Client: My target is a DUF6455 domain-containing protein from Alphaproteobacteria, and the site is a mostly helical surface. The binder is a 92-residue minibinder.

Target sequence: MAQIPLGDIERHFWLTRSVARTIGVSFTEALAEKRLTEEGYAELITRCRAAGCTERCQLWLACQQGRAEAAPEFCTNAEALDRLR

Starting binder: NHIEKLFKKFKKKESRQALEMMMLLLADLRSEIAEAKKQGASLDEIKHIIAGFQKDFEVFTRLMAPLMSKKDLKELKQAFKETVKEIFRAAQ

The predicted pose of the binder on its target:
Amino acid sequence: MAQIPLGDIERHFWLTRSVARTIGVSFTEALAEKRLTEEGYAELITRCRAAGCTERCQLWLACQQGRAEAAPEFCTNAEALDRLR
Amino acid sequence: NHIEKLFKKFKKKESRQALEMMMLLLADLRSEIAEAKKQGASLDEIKHIIAGFQKDFEVFTRLMAPLMSKKDLKELKQAFKETVKEIFRAAQ
């Protein structure tokens, strides 16, 4: 069984952060209010690196014209990000 | 500037990627502070914004640390710290 290589940390850090900002999630506020730990933040990024959806995510981000109501359905972090709103 | 010297100095792919991400985070920080100031943000609100970006950077460098030399990581962290000080001073 072939496995998808993990994506670059830099790219997926930016993608995860960008999706969060688009749906109104502030990692700053979540961390300050202890709704997110630093470990949890790192886990979100690692899950994004493993998901294999970079191109779809970049397209989704490019199509947003402001705030979106939810992360895209394909996002492996969608439930976690929704809980951080 | 100090960040440009690091960009020329850092030769490994991962170190250059880390520097590029740091530059992007700092650009976002400057933009968010500028927008907050336009909307009348207090100094405490600006400090809150800075604290959040410091946490972003800490998480990022934790993930990058196994891929970077201790020397490069130390230099990256120092450059971030110094630049944040400059950004805060300019915001007052």

Consultant: That site mixes nonpolar and charged side chains. All structures here, and all verdicts on whether a mutation helps binding, are computed rather than measured.

Client: The starting design has no reliable placement on the target, so its R62, in helix 3, has no known partners. Is the R62E variant predicted to bind more weakly or more strongly?

Consultant: More weakly, most likely. The variant cannot be placed reliably either, so contacts offer no explanation. The start remains the running best.

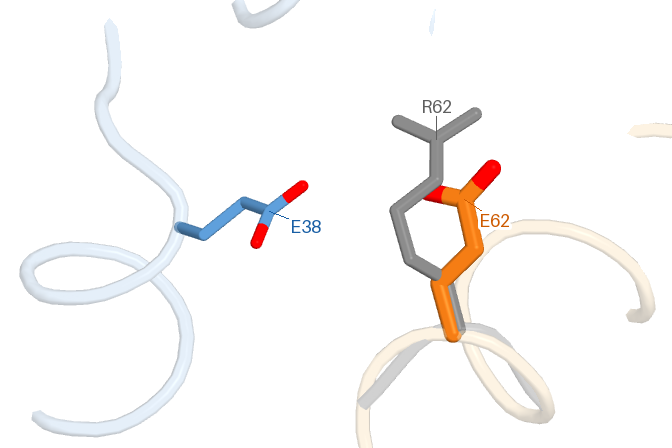
R62E near target E38, with the old binder laid onto the new pose; the old side chain is gray, the new one orange and target residues blue. Throughout, dashed lines are the polar contacts of just the one model drawn; the text follows the consensus of the predictions, so the two can differ.

Client: M64, also in helix 3, likewise has no known partners. Say whether M64K raises binding.

Consultant: It does, in the prediction, and this becomes the running best. The binder now has a defined pose, with K64 against target I9 and E10. Its salt bridge to E10 plausibly helps fix the helix in place.

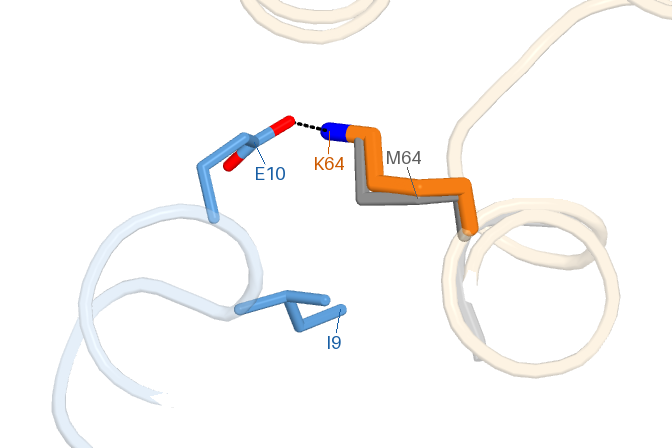
M64K beside target I9 and E10.

Client: Binder V59, in helix 3, rests on target Y41 and A42. Is V59E favorable?

Consultant: No, it is predicted to be very unfavorable. The pose becomes uncertain, probably because a carboxylate is costly to bury against a ring and a methyl group.

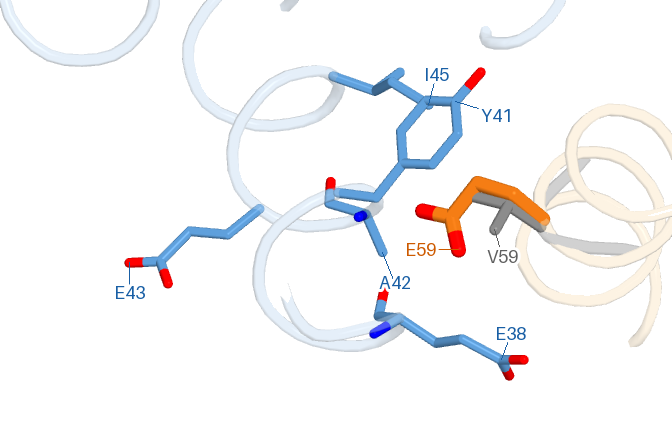
V59E laid onto the earlier design's pose, with target E38, Y41, A42, E43 and I45.

Client: Binder K64 touches target I9 and pairs with E10. How would you rate K64W for affinity?

Consultant: Strongly negative, most likely. No dependable pose remains. Tryptophan cannot form the salt bridge, and neither could methionine, which suggests that positive charge matters here.

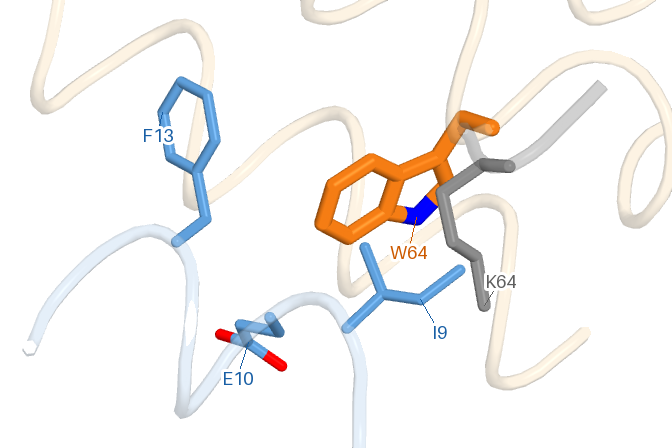
K64W with target I9, E10 and F13.

Client: Binder E32, in helix 2, forms a salt bridge with target R21. Is E32N likely to make the binder stickier?

Consultant: No, likely less sticky. Asparagine makes no lasting target contact; being shorter and neutral, it presumably cannot hold the arginine.

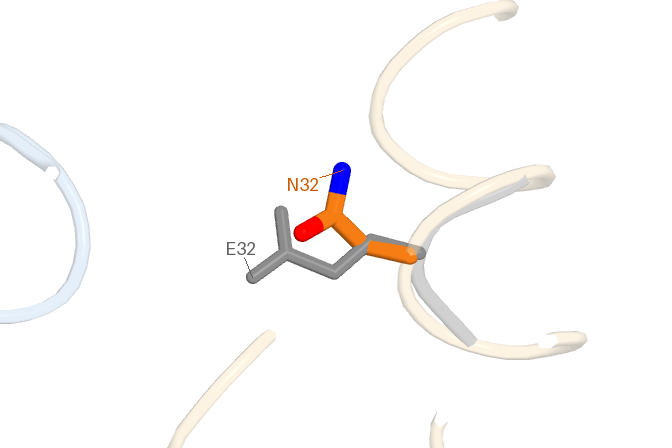
E32N, with the old binder laid onto the new pose and no target residue close enough to draw.

Client: In the running best, R62 forms salt bridges with target E38 and E39. Would R62H weaken or strengthen predicted binding?

Consultant: Probably neither; they are roughly equal, so R62 stays. Histidine keeps no persistent contact, suggesting those bridges add little. The earlier glutamate may have hurt through repulsion from these acids.

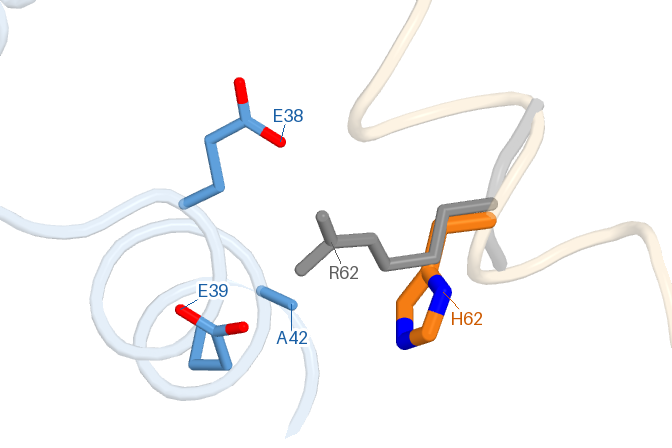
R62H near target E38, E39 and A42.

Client: Binder L25, in helix 2, lies against target R17. Does L25M raise binding?

Consultant: It doesn't; it sharply lowers predicted binding and leaves the pose unresolved. Methionine is also nonpolar, so leucine's compact, branched shape may be what counts.

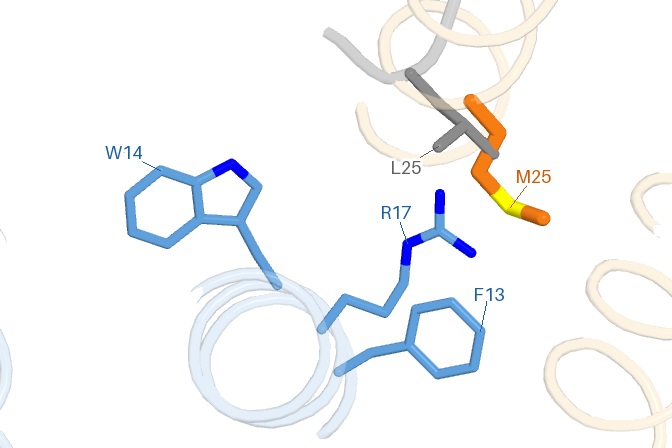
L25M with target F13, W14 and R17.

Client: Binder F60, in helix 3, nestles against target I9, E10 and F13. Could you say whether F60M is favorable?

Consultant: It is computed to be highly unfavorable, with no trustworthy placement. A flexible chain probably cannot replace the broad, rigid ring against I9 and F13.

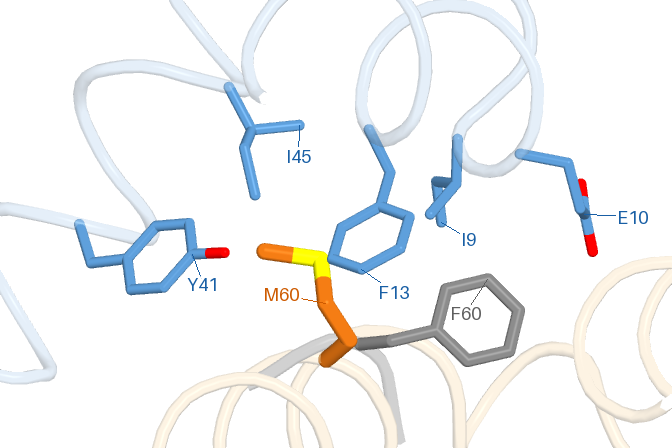
F60M laid onto the earlier design's pose, with target I9, E10, F13, Y41 and I45.

Client: Back at binder L25, which leans on target R17, rate L25F as positive, negative or null for affinity.

Consultant: Negative, most likely. The ring touches target F13 as well as R17, and some contacts appear elsewhere. But binder D28 leaves target W14, while binder E32 and K55 lose their bridges to target R21 and E38. The bulk seems to shift the interface.

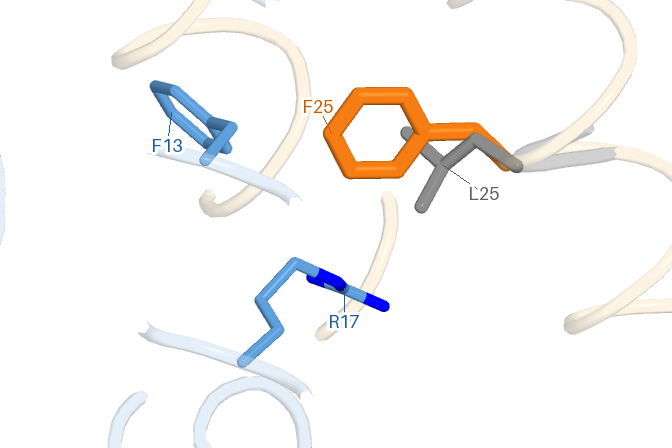
L25F with target F13 and R17, the old binder laid onto the new pose.

Client: Binder K55, in helix 3, touches target L31 and forms a salt bridge with E38. Is K55L likely to be stickier?

Consultant: Yes, likely much stickier, and it joins M64K in the running best. Leucine sits among target F27, L31, E38 and Y41, a largely nonpolar patch that apparently rewards packing over charge pairing. Binder L25 also gains target F13 and binder D56 gains packing against target R17, though binder D28 loses a bridge to target R21.

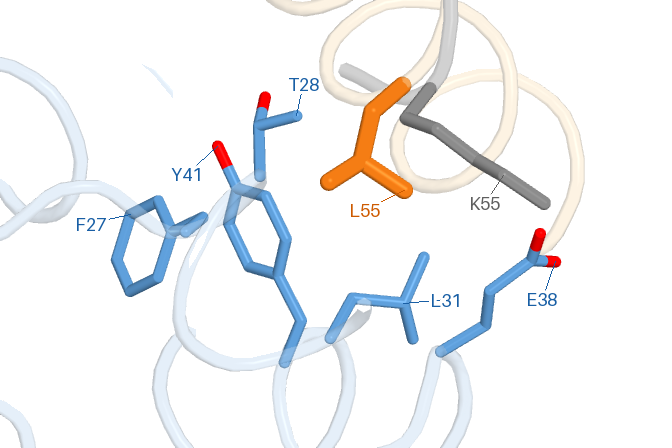
K55L among target F27, T28, L31, E38 and Y41.

Client: Binder D28, in helix 2, touches target W14 and pairs with R17. Is the D28G variant expected to bind more weakly or more strongly?

Consultant: Far more weakly, most likely. Glycine keeps neither contact, and its flexibility may also loosen the helix.

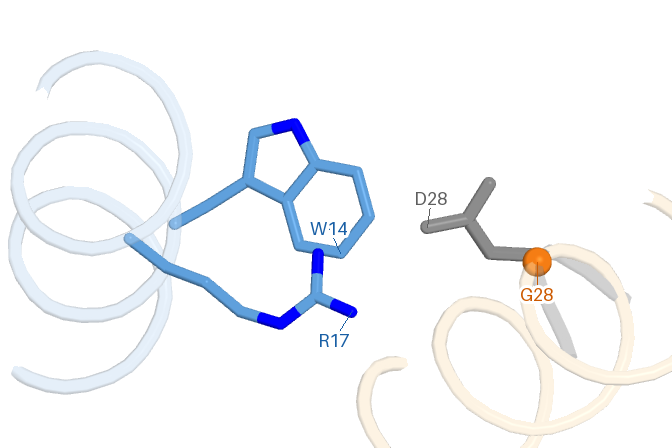
D28G beside target W14 and R17.

Client: Binder L25 now contacts target F13, W14 and R17. Say whether L25R raises binding.

Consultant: It doesn't; modelled binding drops steeply. Arginine still reaches W14 and R17 but loses F13, and its positive charge probably repels R17. Binder F53 and D56 also stop packing against that target arginine.

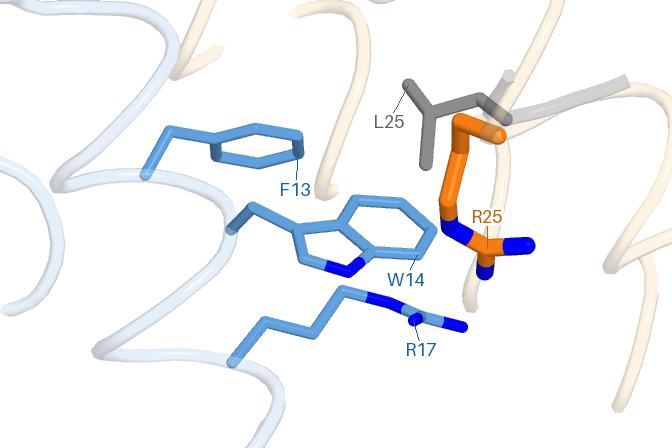
L25R with target F13, W14 and R17.

Client: Binder F60 still covers target I9, E10 and F13. Is F60L a favorable mutation?

Consultant: No, it is expected to be very unfavorable, and the pose is no longer clear. With methionine failing too, this spot seems to need the ring's size and flatness, beyond mere hydrophobicity.

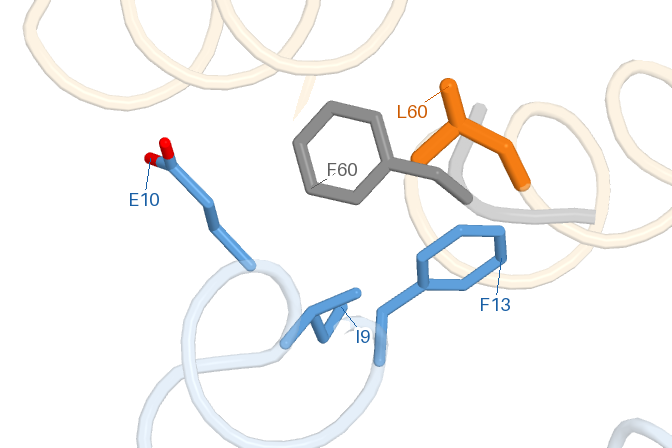
F60L beside target I9, E10 and F13.

Client: Binder A18, in helix 2, has a backbone hydrogen bond to target E10. How does A18L rate for affinity?

Consultant: Strongly negative, most likely. The binder has no settled position, perhaps because the chains approach too closely here to admit leucine.

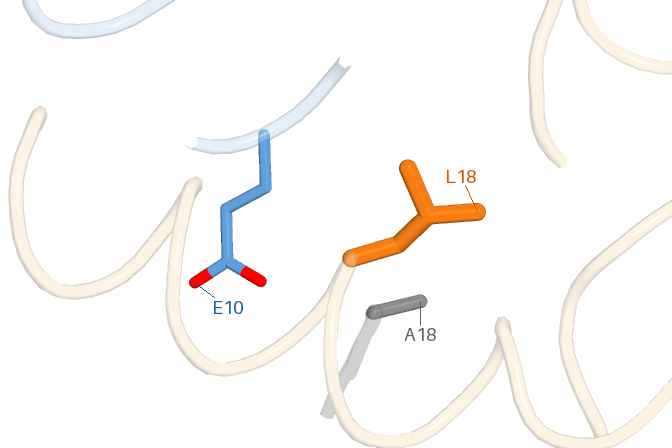
A18L near target E10.

Client: Its neighbor, binder Q17, rests against target E10. Is Q17K likely to make the binder stickier?

Consultant: Yes, likely stickier, and it is carried into the running best. Lysine keeps that contact and adds salt bridges to target D8 and E10, so complementing this acidic patch is the probable benefit.

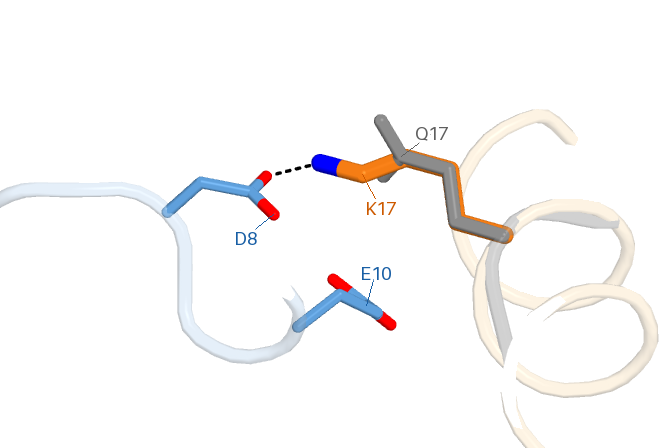
Q17K with target D8 and E10.

Client: Binder A18 retains its backbone hydrogen bond to target E10. Is the A18N variant predicted to be weaker or stronger?

Consultant: Much weaker, most likely. Asparagine only grazes E10, and binder D56 and K64 lose packing against target R17 and E10, respectively. Polar and nonpolar replacements both fare badly, which points to size.

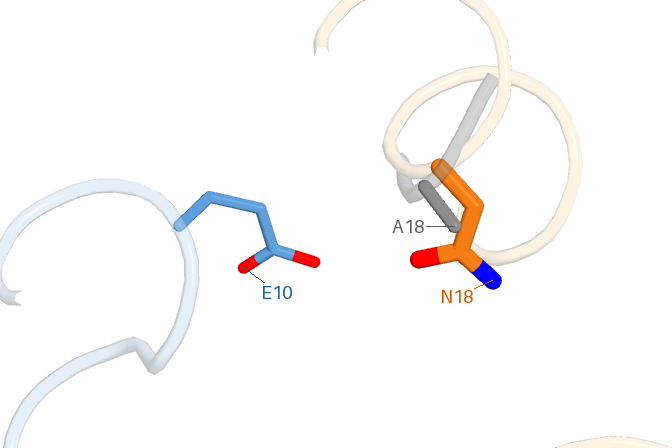
A18N near target E10.

Client: Binder M21, in helix 2, lies across target E10, F13 and W14. Does M21W raise binding?

Consultant: It doesn't; predicted binding falls a long way. Tryptophan touches the same residues, and binder L63 gains target F13, but binder L25 loses target F13 and R17, and binder D28 loses target W14. The large ring may prop helix 2 away.

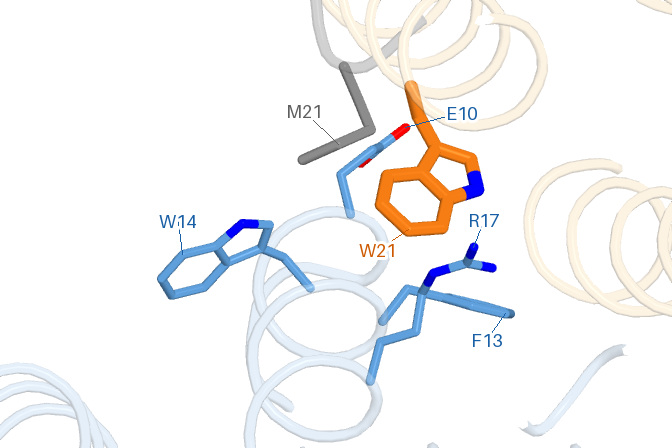
M21W with target E10, F13, W14 and R17.

Client: Which design is best overall?

Consultant: The one combining Q17K, K55L and M64K. It is predicted to bind far better than the start, with a confidently modelled interface.

Final binder: NHIEKLFKKFKKKESRKALEMMMLLLADLRSEIAEAKKQGASLDEIKHIIAGFQLDFEVFTRLKAPLMSKKDLKELKQAFKETVKEIFRAAQ

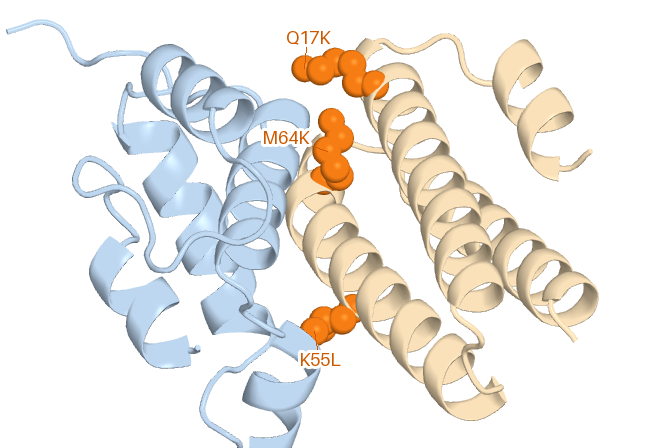
The whole final complex, with the target pale blue, the binder pale orange and side chains that differ from the start as orange spheres.

Client: What does this target want from a binder?

Consultant: The predictions favor closely fitted nonpolar side chains on binder helices 2 and 3. That means leucine at 55 for target F27, L31 and Y41, valine at 59 for Y41 and A42, and phenylalanine at 60 for I9 and F13. Methionine at 21 and leucine at 25 suit the surface around target F13, W14 and R17, while position 18 does best as a small alanine.

Around that core, they favor complementary charges: lysines at binder 17 and 64 for the acidic patch at target D8 and E10, and acids at binder 28 and 32 for target R17 and R21. Not every salt bridge appears valuable, since those at 62 seem dispensable and leucine beats lysine at 55.

They argue against extra bulk at binder 18 or 21, acids at 59 or 62, removing the charges at 28, 32 or 64, and even conservative-looking swaps at 25 or 60.